User: The target is cysteine dioxygenase from leotiomyceta.

Target sequence: MNRFEELVVLLKDALGESSGLTSDDVDVDVLSDSMARYVSDDDEWSKYALADASRGYTRNLVDEGNGKSNLLVLVWTPGKGSPIHDHGNAHCLMKILRGNLTETRYDFPKDTQPQEMMVKSRTVHEENAVAYMADELGLHRVSNEGSDFAVSLHLYTPPNVAKGGCWIFNEKTGKRSHVPKCGYYSAYGRLLKE

Starting minibinder: GIEELEERIKELKEELEVYFEINKKLWEKYDKVLAEMLKSPDDEKWDKLEKKANEIDDEQDVVQKVIFNLYEQIDETEEKLEEAKAQ

Predicted starting complex, target first:
Amino acid sequence: MNRFEELVVLLKDALGESSGLTSDDVDVDVLSDSMARYVSDDDEWSKYALADASRGYTRNLVDEGNGKSNLLVLVWTPGKGSPIHDHGNAHCLMKILRGNLTETRYDFPKDTQPQEMMVKSRTVHEENAVAYMADELGLHRVSNEGSDFAVSLHLYTPPNVAKGGCWIFNEKTGKRSHVPKCGYYSAYGRLLKE
Amino acid sequence: GIEELEERIKELKEELEVYFEINKKLWEKYDKVLAEMLKSPDDEKWDKLEKKANEIDDEQDVVQKVIFNLYEQIDETEEKLEEAKAQ
Repeated sequence: MNRFEELVVLLKDALGESSGLTSDDVDVDVLSDSMARYVSDDDEWSKYALADASRGYTRNLVDEGNGKSNLLVLVWTPGKGSPIHDHGNAHCLMKILRGNLTETRYDFPKDTQPQEMMVKSRTVHEENAVAYMADELGLHRVSNEGSDFAVSLHLYTPPNVAKGGCWIFNEKTGKRSHVPKCGYYSAYGRLLKE
Repeated sequence: GIEELEERIKELKEELEVYFEINKKLWEKYDKVLAEMLKSPDDEKWDKLEKKANEIDDEQDVVQKVIFNLYEQIDETEEKLEEAKAQ
């Protein structure tokens, strides 16, 4: 078992075996520390990192943490990124496995009138960095502004986004739309698209 | 027997390839809708795109369930083949 696979087991064990996990039950610091200690080795996770240049990014399921989480490897096409989105009352831990990713953060728009959403912060996360996001911190989008594919490891717990989706936001107006489920490009190293 | 199990696996993988192509076309449609939404269109166009995205998601749910079931059948059949070879 390589060090990446050991990390997968550690994250699963930290979440425990009980069903019905809620956001309040999660010790984010333990999960974040575990992710931070792993030093990325491409050979260890590459079987999950399936790229597709025709897409902004791919979502590759690694583990479901006994139904308490989703652990994903995302592969980001150069020059592309995600929409502005929330996290469905779940914790999101993002570790950079290869390359750099730019995270742009926003506040939730006010409901009263259409308004252009204002950038709150912009951070370039370097390889091995771990970032934390949750709805109490606002909204974000992630983009690969480099010239090669970037790869990140995402832990979502509880798995609300996988089960119930999330909201995406129009940057010019603040209007939101529900995305009911995010499909996976692959699961456990197996293609769901090809 | 071993030959029957091997042929079953081949048939399942061929069926899986058919559903991969269907799924690929659905993701192509979805990516186009998302790309238009990322242009920050007005509310009327945004609502039309949202409706289209939801329709594609419904189709995706059906196709992905079939793909998952085919993988389960492949796994079960490969396990039986491994057991048969060990005898």

Reply: Every structure and outcome here reflects a computer prediction of the interface, not a laboratory measurement.

User: What does E50Q do in the binder's second helix?

Reply: Computed binding holds steady, so the parent sequence stays. Glutamine still rests against target S177, but trades the hydrogen bond there for one to the target's H178 backbone, apparently an even exchange.

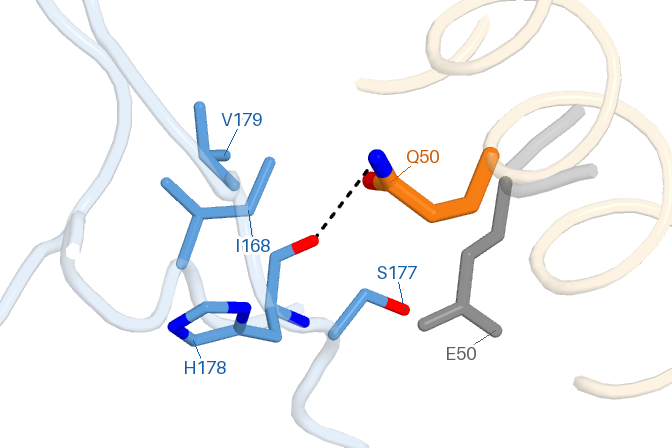
E50Q near S177 and H178, with the old side chain gray, the new one orange and target residues blue. Each close-up shows one of several predicted models, with close polar atoms joined by dashes; the text follows the consensus of the predictions, so the two can differ.

User: What about F20I+W46E+E50L, across both helices?

Reply: Predicted affinity is about the same, and the edits are dropped. Binder position 20 loses target L191, position 46 keeps only its hydrogen bond to target S177, and position 50 leaves S177. The binder shifts, and its W27 and Y30 gain contacts that may compensate.

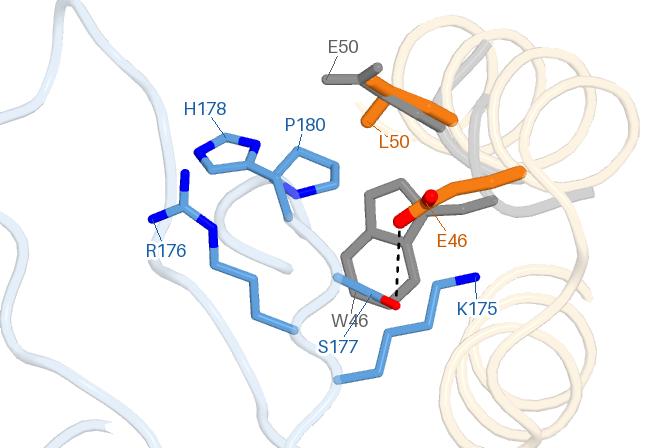
W46E+E50L near target S177, H178 and P180, with the old binder laid onto the new pose.

User: And D75E, in the second helix?

Reply: The calculation is indifferent, so D75 stays. The longer glutamate loses the salt bridge to target R190, suggesting that this pairing is dispensable.

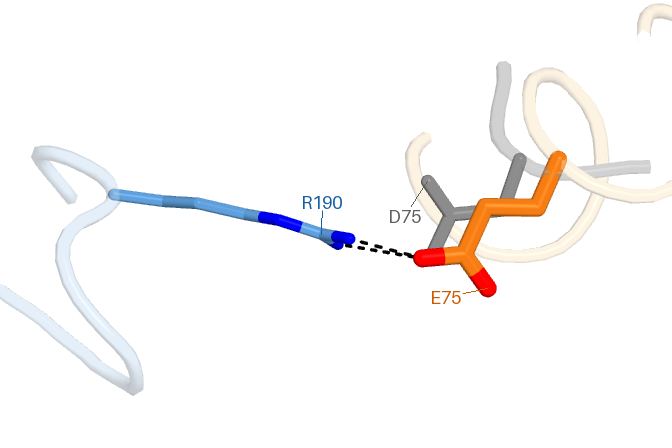
D75E beside target R190.

User: How does I67V fare, on the same helix?

Reply: Expected affinity hardly moves, and I67 remains. Both side chains only graze target L192, so removing a methyl group changes little there.

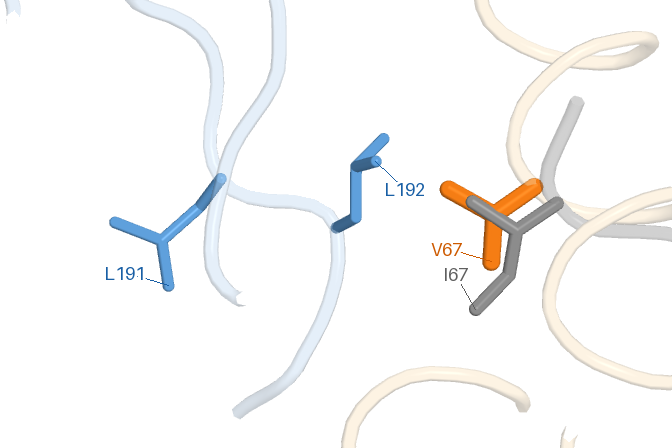
I67V near target L191 and L192.

User: What happens with W46Y, early in that helix?

Reply: It is expected to enhance affinity and enters the parent sequence. Tryptophan lies against target F169, N170 and K175 through S177. The smaller tyrosine keeps the S177 packing and hydrogen-bonds to the target's H178 backbone instead of S177. The binder also shifts, bringing its W27 to target C182 and its Y30 to target P180, so the gain may come from the overall fit.

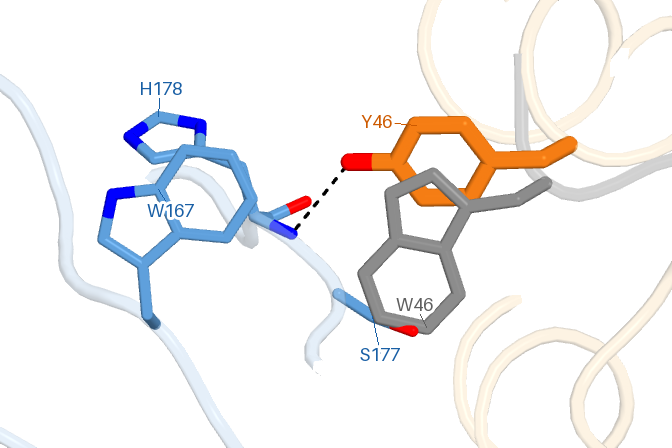
W46Y near target S177 and H178, with the old binder laid onto the new pose.

User: What does D57N do, midway along that helix?

Reply: Computed binding goes down, so the edit is left out. Aspartate touches target P180 and forms a salt bridge with target K181. Neutral asparagine lies against K181 and bonds to its backbone, which may not repay the lost charge pairing in this setting. Binder F20 also loses target L191.

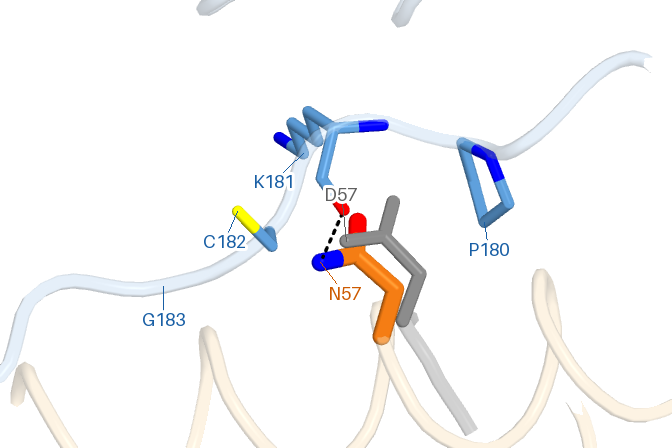
D57N beside target P180 and K181.

User: And K24G, in the first helix?

Reply: The calculation favors it, and it is carried forward. Either residue only brushes target K193, though neighboring binder N23 now packs against it. Removing a positive charge near that lysine might help, but glycine usually destabilizes helices, and the contacts leave the cause uncertain.

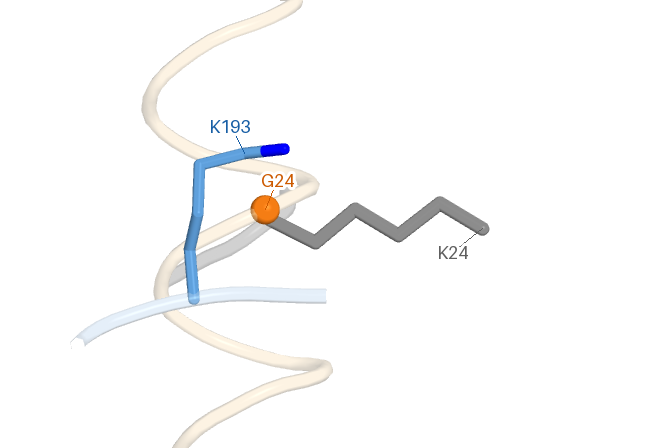
K24G near target K193.

User: What comes of Q64Y, in the second helix?

Reply: It is expected to reduce affinity sharply and is discarded. Glutamine skims target G183, Y184 and L192, whereas tyrosine presses against G183 and L192 and bonds to the Y184 backbone. These added contacts do not explain the loss, though the rigid ring may be hard to accommodate.

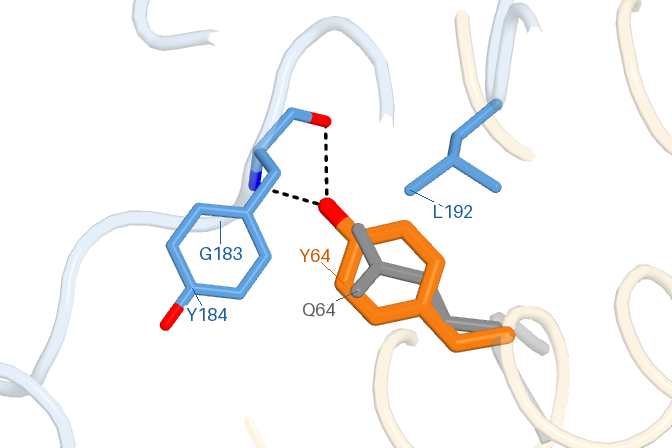
Q64Y among target G183, Y184 and L192.

User: How about W27K, in the first helix?

Reply: Computed binding goes up, and K27 joins the parent sequence. Lysine gives up tryptophan's contacts with target C182, G183, Y184 and K193, stays beside the like-charged target R55 and reaches target E194. Binder D31 loses its salt bridge to R55, while binder L38 gains target F169 and N170. That packing and the nearby acidic E194 may outweigh the losses.

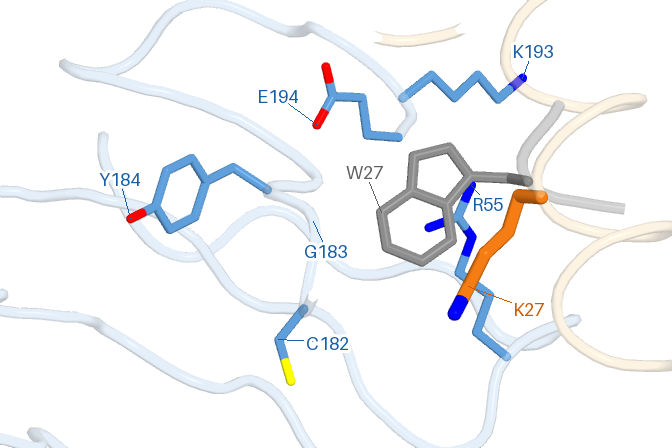
W27K near target R55, Y184 and E194.

User: What if the next step is the reversal, Y46W?

Reply: It is disfavored by the calculation, so Y46 stays. Tryptophan packs against and hydrogen-bonds to target S177 but lacks the bond to the target's H178 backbone, supporting the idea that tyrosine suits this strand better.

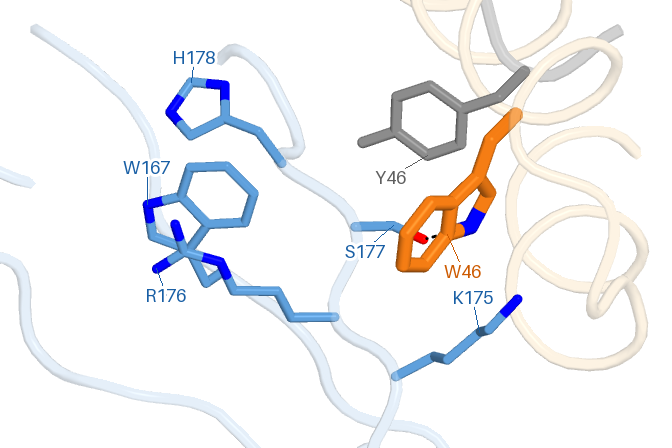
Y46W beside target S177 and H178.

User: And K39N, at the end of the first helix?

Reply: Predicted affinity is essentially unchanged, and K39 remains. A glancing contact with target N170 becomes a hydrogen bond, perhaps offset as binder M37 and S40 lose contacts with target S177 and K175, respectively.

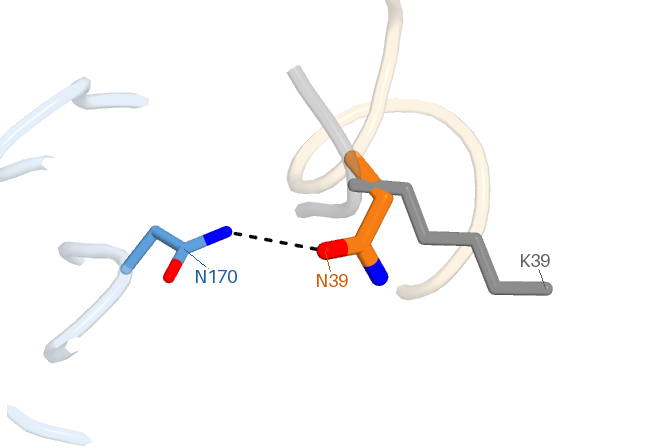
K39N beside target N170.

User: What does D75A do?

Reply: It is expected to reduce affinity and is not kept. The salt bridge to target R190 disappears, as does the one between binder D57 and target K181. Since D75E loses R190 harmlessly, the cost may lie in the K181 bridge or the missing negative charge.

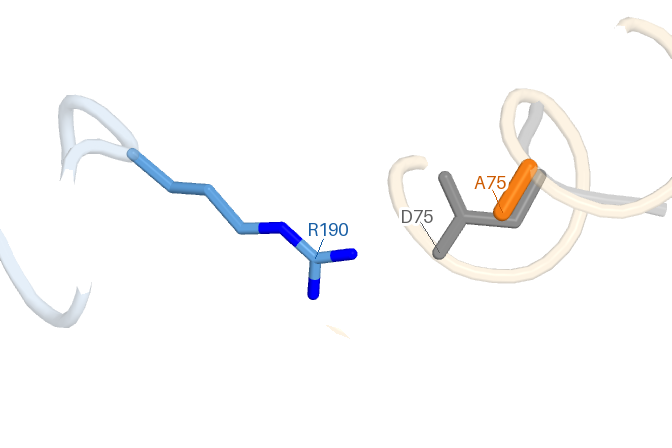
D75A near target R190.

User: How does F20L fare, in the first helix?

Reply: Computed binding stays level, and the parent sequence keeps F20. Leucine covers the same target residues, L191, L192 and K193, so an aromatic ring seems unnecessary.

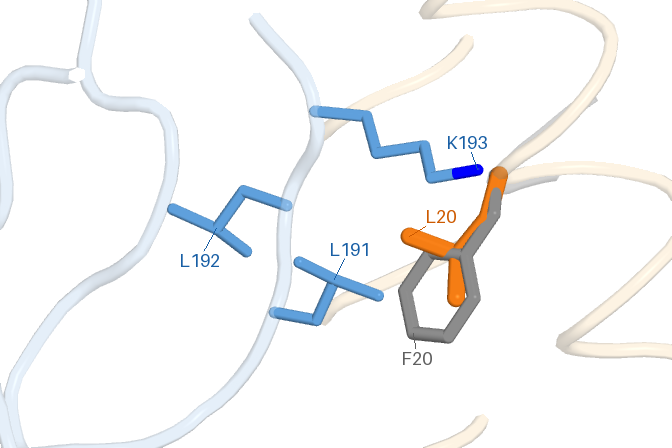
F20L against target L191, L192 and K193.

User: What about E50P?

Reply: The calculation strongly disfavors it, and it is dropped. Glutamate now scarcely reaches target H178, and proline makes no lasting contact. Proline probably distorts the helix, which could explain why binder M37 loses target S177 and binder L38 loses target F169 and N170.

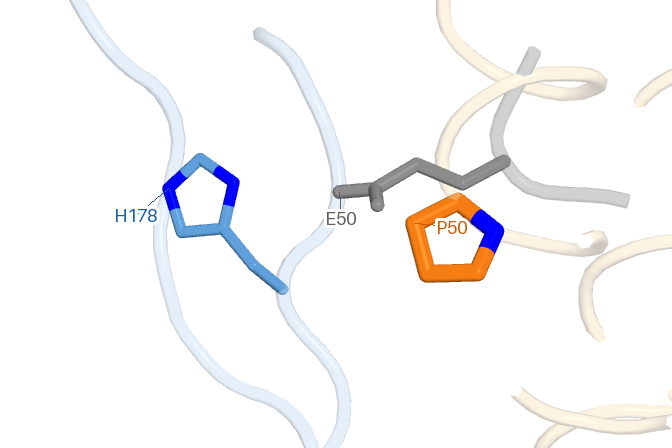
E50P near target H178.

User: What happens with N23S+E50Q+D57N?

Reply: Together they are expected to enhance affinity, and all enter the parent sequence. In the first helix, S23 keeps the hydrogen bond to the target's L192 backbone and adds one to that of K193. Binder Q50 bonds to the target's H178 backbone, while binder N57 touches target K181 without the salt bridge. Binder Q64 switches its hydrogen bond from target E194 to the L192 backbone. The new backbone bonds may account for the gain, but no single edit can be credited.

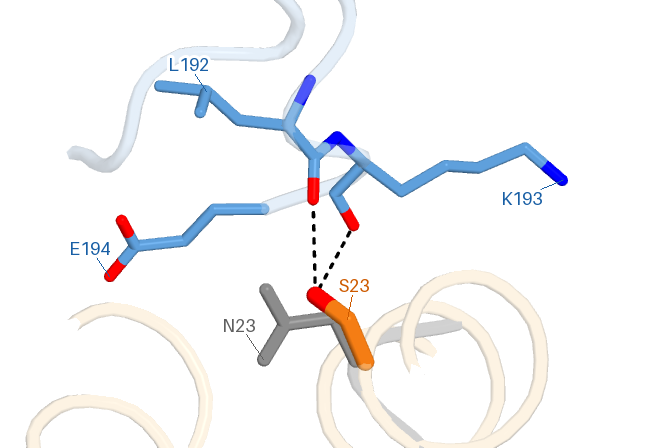
N23S beside target L192, K193 and E194.

User: And Y71D, late in the second helix?

Reply: Computed binding goes down steeply, so Y71 stays. Tyrosine lies against target R190 and bonds to the target's L191 backbone. With aspartate, the binder cannot be placed reliably, suggesting that a short acid cannot replace this aromatic anchor.

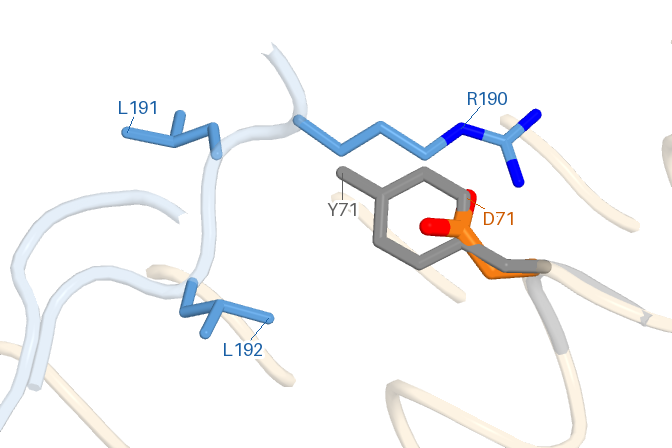
Y71D near target R190 and L191, with the variant laid onto the earlier design's pose.

User: What does Y46Q+N54D+Q64R do, all in the second helix?

Reply: This step leaves expected affinity about where it is, and the parent sequence stands. Q46 trades tyrosine's contacts for a hydrogen bond to target S177, and position 54 still only grazes target P180. R64 loses the bond to the target's L192 backbone and forms a salt bridge with target E194, close to the like-charged K181. Binder D43 also pairs with target K175, so gains and losses may cancel.

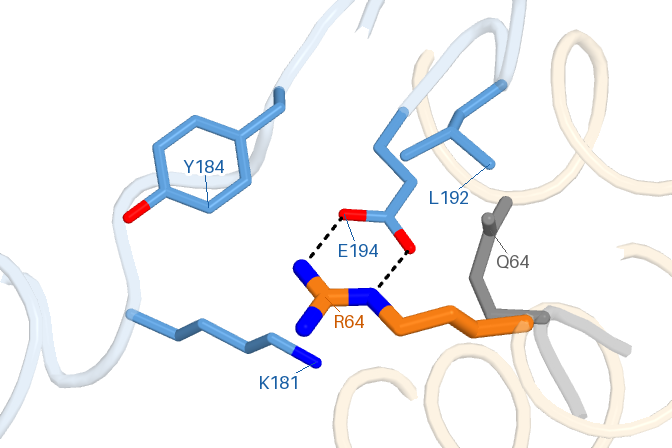
Q64R near target K181, L192 and E194.

User: Which design comes out best, and what does this target want?

Reply: The best carries N23S+K24G+W27K+W46Y+E50Q+D57N. The calculation favors it far above the start and models its interface with confidence.

Final sequence: GIEELEERIKELKEELEVYFEISGKLKEKYDKVLAEMLKSPDDEKYDKLQKKANEINDEQDVVQKVIFNLYEQIDETEEKLEEAKAQ

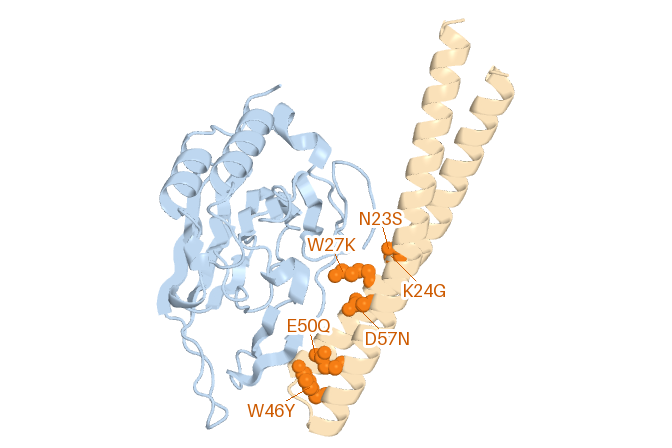
The final complex, with the target pale blue, the binder pale orange and side chains that differ from the start as orange spheres.

The predictions favor a binder that holds both the target's R190 to E194 loop and its strands around N170 and H178, often through backbone hydrogen bonds. At the loop, they favor tyrosine at binder position 71, a hydrophobic residue such as phenylalanine or leucine at 20, and an acid at 75. Nearby, glycine is preferred to lysine at 24, and lysine to tryptophan at 27.

Along the strands, binder L38 supplies hydrophobic packing, and tyrosine is preferred to tryptophan at 46, although glutamine is tolerated alongside other edits. The binder's polar S23, Q50 and N57 are favored as a set, even though Q50 alone is neutral and N57 alone is disfavored in earlier parent sequences.

The predictions argue against proline at binder position 50, tyrosine at 64, aspartate at 71 and alanine at 75.